The target, a phage protein from Chromobacteriaceae: MQTTSQILNAGQTLAIAEVGAYFQIFESYAPVTVRFMINGKVLMTAEDMEAGFYASPGDGFDRVELTSATQQKVKIGISDGSGGTNRMTGNVNATIQTASSVLNRAIVNVGTVETPLMAQRSDRYGFRVLNSGATNIAIGGPGVTYATAVIVLAAGEVWNEETAPGAAWVAISDAAGGVLKAMELIA

The starting binder, a 67-residue minibinder: DDDVWVVEIRLKSGEVYRIEFSAPLKRALVRSEDFELYFVRDAEGTAKLYVRASGNVVSVSFYFERR

Modelled complex:
């Protein structure tokens, strides 16, 4: 039995490309939809499963896809034996399959005091910001000041955030009349 | 508590689909090419399994397994 703990983002499909005969959910906190596949064909889909779910679908699978309506951590197991001797027949791979959507934001007016830019959002995988105004605009976490900010966009500059895109971010202009355009990459 | 409801579906091909639901699960839908399963617990807590099966299904078993 090979086990893994993974975070499922809301509405995001987690794909596990692993050959197996048995699948089990050891830990889950909300319903999980599980799809079993072999050679690109769906063997079986089990909707709204919980911890304690176990399946042996047919003659086995080479891929399992997990989906959850809410963000949660899950612990799962895949095995080629029924709890006895476990033989691995390949490498364990886990791939987050992102159903990406693009949210185009309204223009953000940025003053000389901290202005909210991004609320904390766990299903945001990235965002882009354009300084579309004439002022310099600093960007950072809550509590940043213009003088302490590491990220400063001059007029016309673009910034991509892919390291902590789900965190809260704020902006501060060096003069009145700052303007940002933003887009968000949402799961 | 590790108790489960067990469903086994045997196909004419010799394939067997075994599925276990945790005992407290209230409802589930399982779909495959040759069968659909609808698991539900009624208001009294009784587990029921509704099955639609193609002609490729030889048998369906449904039982509780204490662990």
């Amino acid at each position: 039995m090979q086990t893994t703990s993974q975070i499922l983002n809301a509405g995001q499909t987690l794909a596990i490309a692993e050959v197996g005969a048995y699948f089990q959910i050891f830990e889950s906190y909300a319903p999980v939809t599980v799809r079993f596949m072999i050679n690109g064909k769906v063997l079986m889909t089990a909707e709204d499963m919980e911890a304690g779910f176990y399946a042996s679908p047919g003659d086995g699978f080479d891929r399992v896809e997990l989906t959850s309506a809410t963000q949660q951590k899950v612990k799962i197991g895949i095995s080629d034996g029924s709890g006895g001797t476990n033989r691995m027949t390949g490498n364990v791979n886990a791939t987050i399959q992102t159903a990406s959507s693009v949210l185009n934001r309204a223009i953000v007016n940025v003053g000389t005091v901290e202005t909210p830019l991004m609320a904390q959002r766990s299903d945001r995988y990235g965002f882009r910001v354009l300084n579309s105004g004439a002022t310099n605009i600093a960007i950072g976490g809550p509590g940043v000041t213009y003088a302490t900010a590491v990220i400063v966009l001059a007029a016309g500059e673009v910034w991509n955030e892919e390291t902590a895109p789900g965190a809260a971010w704020v902006a501060i202009s060096d003069a009145a009349g700052g303007v940002l355009k933003a887009m968000e990459l949402i799961a | 508590d590790d108790d489960v409801w067990v469903v086994e579906i045997r196909l004419k091909s010799g394939e067997v689909y075994r599925i276990e639901f945790s005992a407290p699960l209230k409802r589930a839908l399982v779909r495959s090419e040759d069968f659909e399963l609808y698991f539900v617990r009624d208001a009294e807590g009784t587990a029921k399994l509704y099955v639609r099966a193609s002609g490729n299904v030889v048998s369906v078993s449904f039982y509780f397994e204490r662990r």

The site is built around two target strands, L43 to E47 and G52 to P57. Strand 3 of the binder pairs with the first through backbone hydrogen bonds, and strand 2 pairs with the second. Binder side chains Y17, I19, F21, A28 and V30 cover a nonpolar patch that includes target M44, A46, M49 and F53, while binder R31 and E33 form salt bridges with target E47 and K41, respectively.

All structures here are predicted, and each outcome comes from comparing computed interfaces, with nothing measured. Each step mutates the parent sequence, meaning the best binder up to that point.

## Step 1: Y17H, R18P, E33P

With Y17H and R18P in strand 2 and E33P in a loop, computed binding goes down sharply. In the parent sequence, Y17 rests on target M44, P57 and G58, R18 makes a backbone hydrogen bond with target S56, and E33 pairs with target K41. The variant cannot be placed reliably on the target. Proline lacks an amide hydrogen and could disrupt strand pairing, although any of the three mutations may contribute.

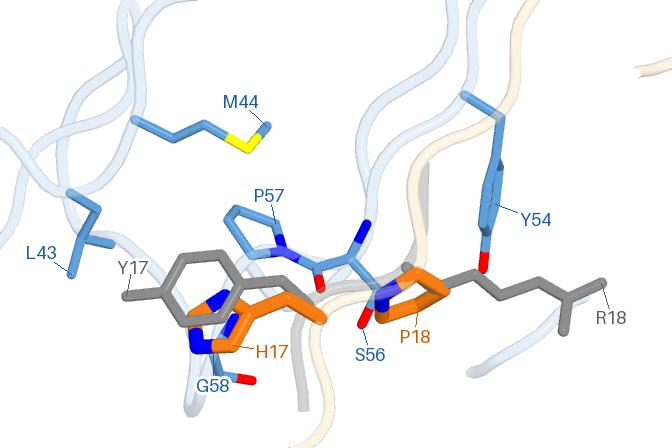
Y17H and R18P laid onto the parent pose near target M44, Y54, S56 and P57, with old side chains gray, new ones orange and target residues blue. Only one of the repeated predictions is pictured each time, with dashes for its possible hydrogen bonds; the discussion ignores those that don't recur across predictions.

## Step 2: R18Y

The strand 2 mutation R18Y leaves computed binding about the same. The pose shifts, but tyrosine does what arginine did, lying against target Y54 and keeping the backbone bond to target S56. The starting sequence remains the parent.

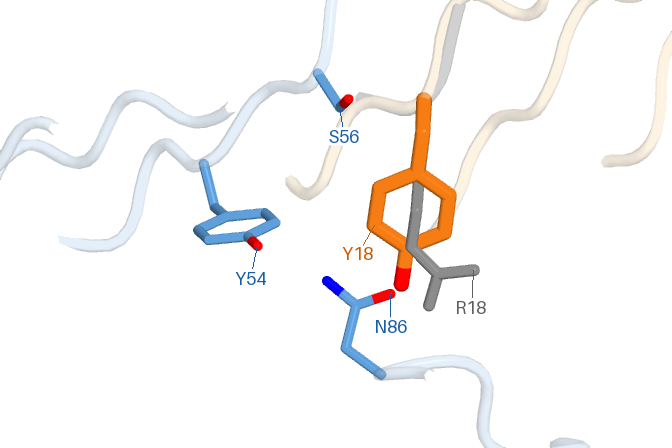
R18Y beside target Y54, S56 and N86, with the old binder laid onto the new pose.

## Step 3: E15Q, I19M, S22P

The calculation favors E15Q, I19M and S22P, all in strand 2. Binder E15 sat close to target D59, another negative charge, whereas neutral Q15 packs against it. M19 retains the contacts with target M44 and F53, and P22 the one with target G52. As the pose shifts, binder F21 also reaches target F53. Relief of charge repulsion is a plausible cause, but improved packing could matter too. All three mutations enter the parent sequence.

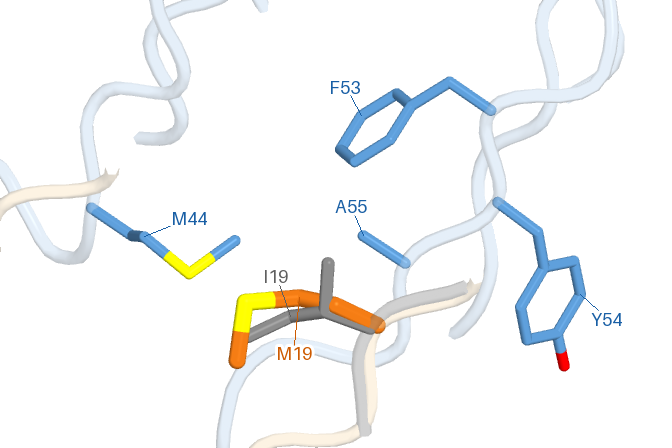
I19M among target M44, F53, Y54 and A55, with the old binder laid onto the new pose.

## Step 4: V30H

V30H, in strand 3, is strongly disfavored by the calculation. Valine sits on target M44 and A46, and with histidine in its place no dependable pose emerges. A larger, polar ring probably fits poorly into this nonpolar spot, and V30 stays.

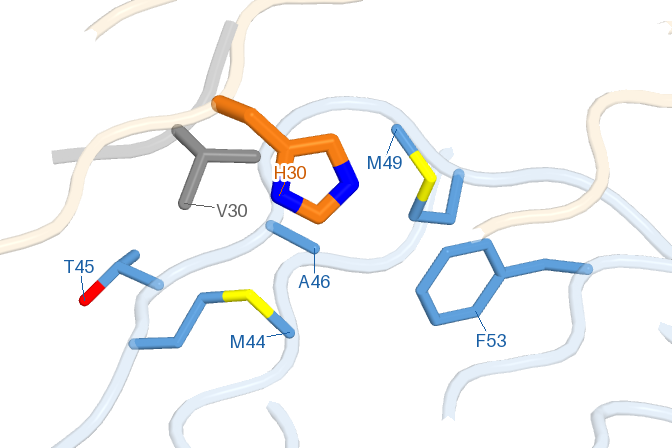
V30H near target M44, A46, M49 and F53.

## Step 5: E20V, F21Y, V51L

Combining E20V and F21Y in strand 2 with V51L in strand 5 sends computed binding far down. V20 keeps the backbone bond and packing with target Y54, and Y21 still meets target M49 and F53. Position 51, a marginal contact before, has no consistent partner. Binder L25 leaves target E50, although binder F35 gains target M44 and binder R67 hydrogen-bonds to target Y54. A hydroxyl on the nonpolar patch may be costly, but the contacts do not clearly explain so large a loss.

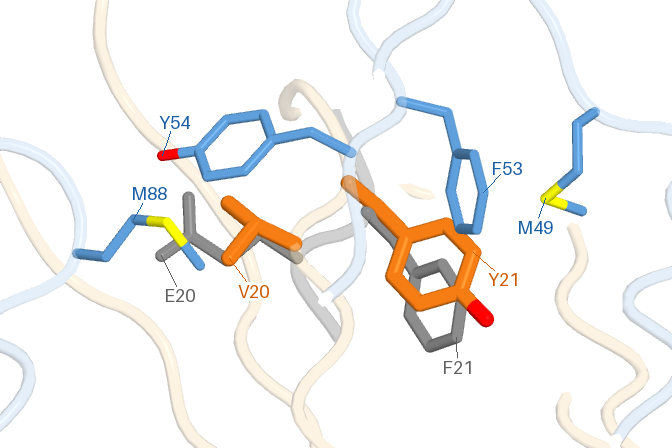
E20V and F21Y near target M49, F53 and Y54, with the old binder laid onto the new pose.

## Step 6: E20R, L25I, E65S

Computed binding goes down with E20R in strand 2, L25I in a loop and E65S in strand 6. R20 preserves the contacts with target Y54, but I25 and S65 give up their predecessors' packing on target E50 and R87, respectively. Binder M19 trades target F53 for A55, and binder F35 picks up target M44. The lost contacts may outweigh the new ones, and the set is dropped.

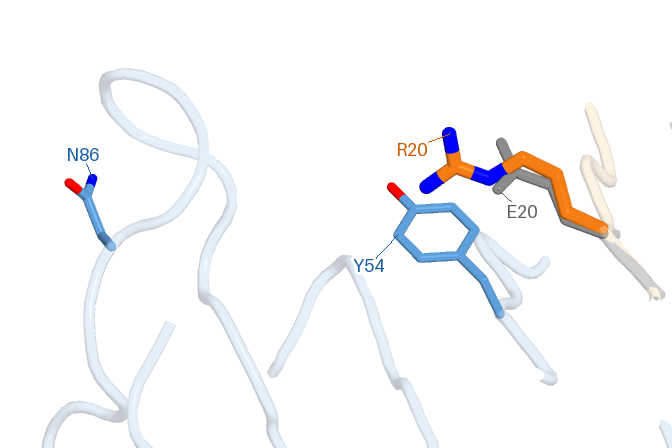
E20R beside target Y54 and N86.

## Step 7: P22H, E33Y, A47I

P22H in strand 2, E33Y in a loop and A47I in strand 5 are together heavily disfavored by the calculation. H22 still lies against target G52, and binder position 47 has no regular contact in either form. Y33 only grazes target L43, where E33 had a salt bridge to target K41. Losing that charge pair, or the rigidity of proline, could account for the result, despite an added contact between binder A28 and target M49.

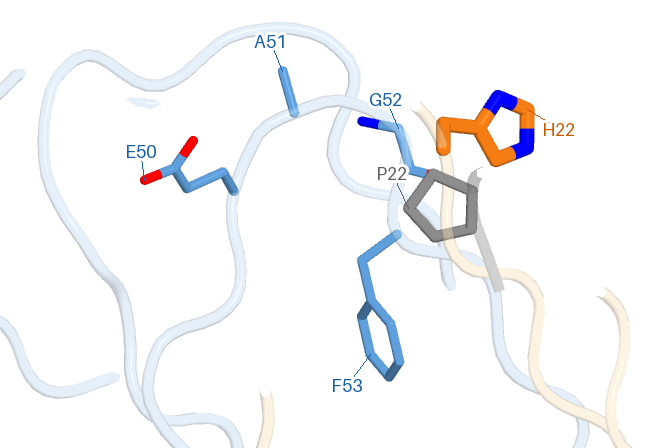
P22H next to target E50, A51, G52 and F53.

## Step 8: L29N

Computed binding is essentially unchanged by L29N in strand 3. Asparagine loses leucine's packing on target E47 but retains the backbone hydrogen bond to it. This suggests that the main chain supplies the more important interaction here. The parent sequence keeps L29.

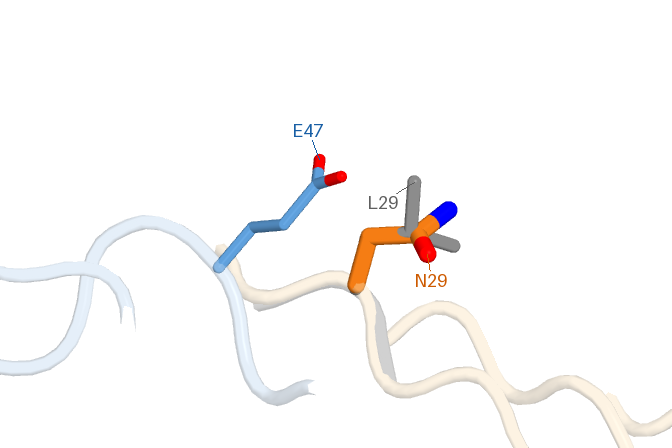
L29N beside target E47.

## Step 9: V30M

The calculation disfavors V30M in strand 3. Methionine keeps valine's contacts with target M44 and A46 and extends to F53, while binder F35 also meets target M44. More contacts therefore need not mean better predicted binding. Taken with V30H, the result suggests a space suited to a compact, nonpolar residue, and valine's preference for strands may also help.

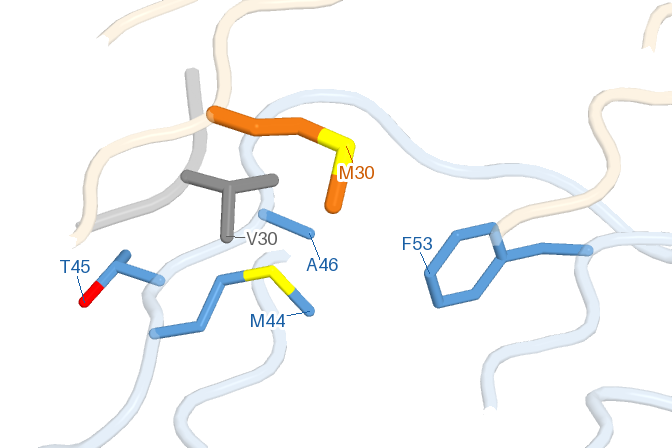
V30M among target M44, T45, A46 and F53.

## Step 10: V16T, R31Q, F62S

V16T, R31Q and F62S, in strands 2, 3 and 6, make no appreciable difference to computed binding. T16 and Q31 maintain the backbone bonds to target G58 and T45. The salt bridge from position 31 to target E47 disappears, as does the faint contact of F62 with target A94, and in the shifted pose binder M19 leaves target F53. That salt bridge seems dispensable, at least in this combination. None of the mutations is carried forward.

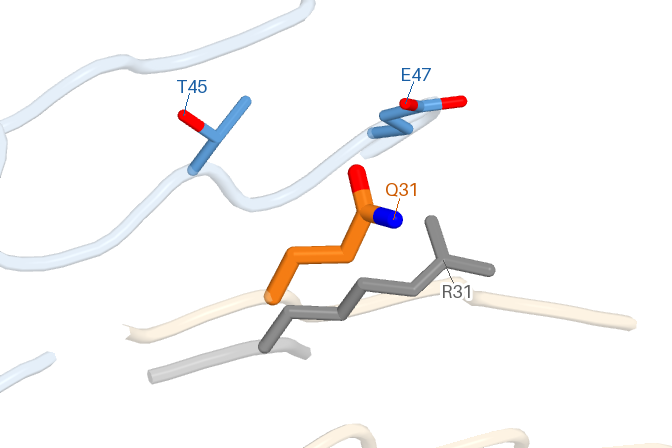
R31Q beside target T45 and E47.

## Step 11: R18Y

When R18Y is made in the present parent sequence, computed binding goes up. Here R18 offers only its backbone bond to target S56, and tyrosine adds packing against target Y54. In step 2, arginine already touched that ring, so tyrosine presumably had less to add. The value of a mutation can thus depend on its background. Y18 joins the parent sequence.

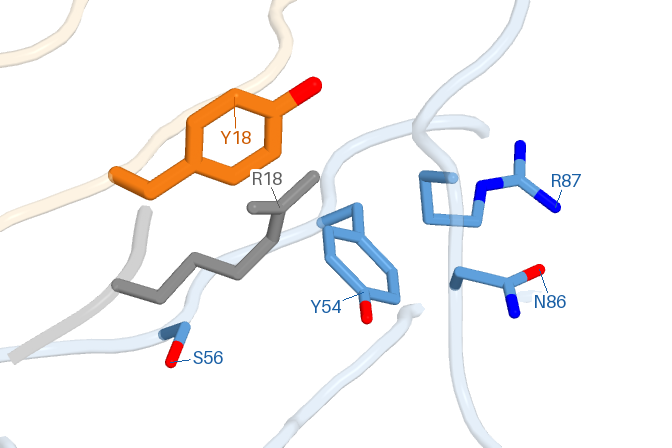
R18Y near target Y54, S56, N86 and R87.

## Step 12: V16N, L25V, A43D

V16N in strand 2, with the loop mutations L25V and A43D, brings computed binding down steeply. In the parent sequence, V16 bonds through its backbone to target G58, L25 leans on target E50, and A43 has no stable partner. The variant's placement is uncertain, so its contacts offer no explanation. Asparagine's low strand propensity and the shorter side chain at 25 are both possible causes.

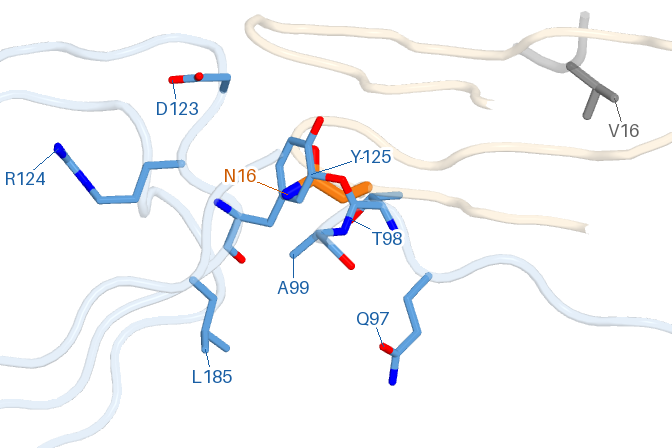
V16N laid onto the parent pose, with target residues including Q97, T98, R124 and Y125.

## Step 13: L49I

The calculation is indifferent to L49I in strand 5. Neither side chain makes a lasting contact with the target. The pose moves and binder Y17 reaches target L43, but with no evident benefit, so binder L49 is retained.

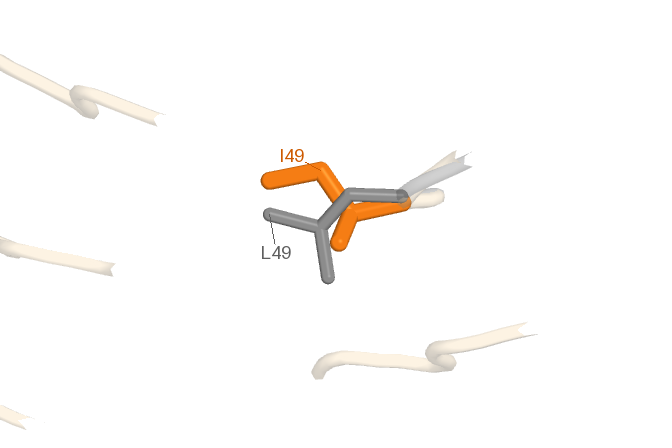
L49I with the old binder laid onto the new pose and no target residue near enough to draw.

## Step 14: Y18R, Y63L, E65K

Y18R in strand 2, together with Y63L and E65K in strand 6, is disfavored by the calculation. R18 keeps the backbone bond to target S56 but loses the packing on target Y54. The pose shifts, L63 lacks tyrosine's contact with target V92, and position 65 moves from target T89 to M88. The decline agrees with step 11, which Y18R reverses, though the strand 6 mutations may share responsibility.

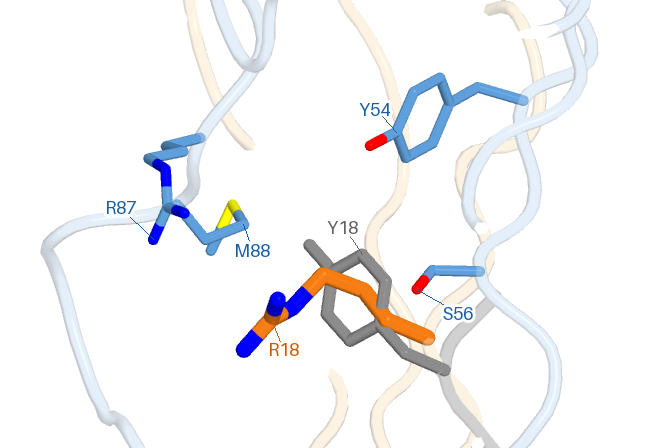
Y18R near target Y54, S56, R87 and M88.

## Step 15: L29F

Computed binding goes down greatly with L29F in strand 3. Leucine both packs against target E47 and pairs with its backbone, while the phenylalanine variant yields no trustworthy pose. Since asparagine is tolerated here, the likely problem is the bulk of the ring, which may obstruct strand pairing.

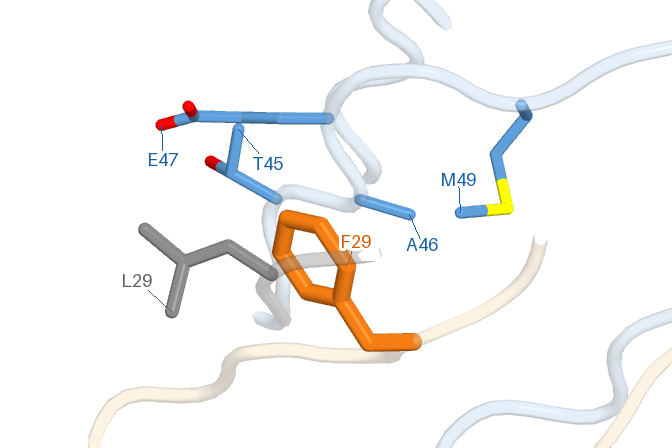
L29F laid onto the parent pose near target T45, A46, E47 and M49.

## Step 16: Y17F, F21L, T46N

With Y17F and F21L in strand 2 and T46N in strand 5, computed binding goes up. F17 keeps tyrosine's contacts with target M44, P57 and G58 and adds L43. L21 still covers target M49 and F53, and binder position 46 remains without a regular partner. In the shifted pose, binder P22 gains target F53 and binder A28 gains target M49. Removing a hydroxyl and trimming a side chain may let the nonpolar surfaces fit more closely, though no mutation is tested alone. All three are kept.

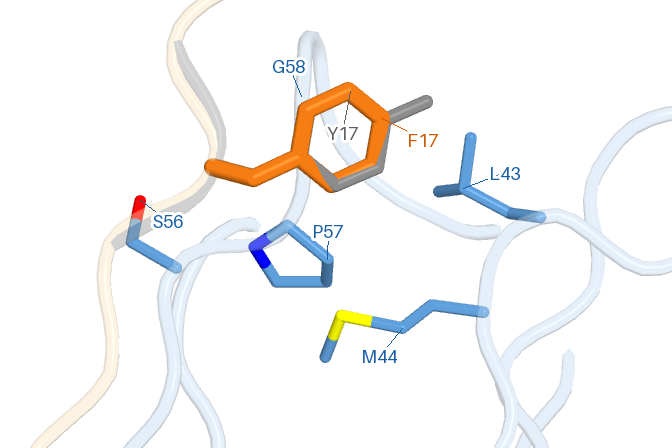
Y17F among target L43, M44, P57 and G58, with the old binder laid onto the new pose.

## The resulting design

The best design carries E15Q, Y17F, R18Y, I19M, F21L, S22P and T46N. Its interface is predicted with confidence, and its computed binding is far above that of the starting binder.

Its sequence is: DDDVWVVEIRLKSGQVFYMELPAPLKRALVRSEDFELYFVRDAEGNAKLYVRASGNVVSVSFYFERR

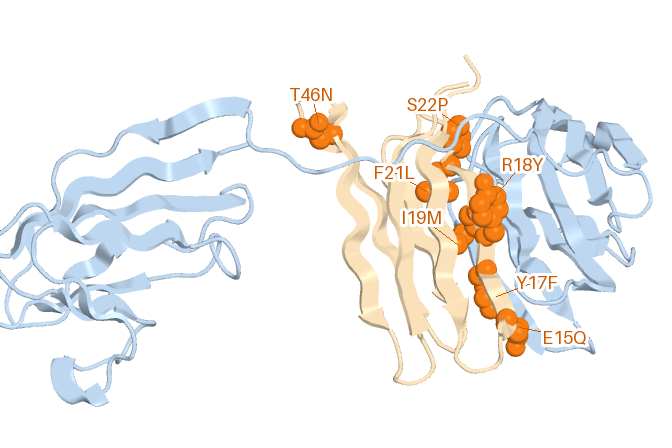
The final complex, with the target pale blue, the binder pale orange and side chains that differ from the start as orange spheres.

The predictions favor a binder that pairs with both target strands and covers the nonpolar patch they present. Binder positions 16, 18 and 20 make backbone bonds to target G58, S56 and Y54, and positions 29 and 31 to target E47 and T45. Nonpolar side chains at binder 17, 19 and 21, here phenylalanine, methionine and leucine, cover target L43, M44, M49 and F53.

Single mutations give the clearest support to a compact valine at binder 30 and a tyrosine at 18, which in the final model packs on target Y54 and hydrogen-bonds to target R87. Grouped mutations suggest, less firmly, a neutral residue at binder 15 beside target D59, proline at 22, leucine at 25 and glutamate at 33. The predictions argue against larger side chains at binder 30, a bulky ring at 29 and, more tentatively, proline in the middle of the paired strand or polar groups on the nonpolar patch.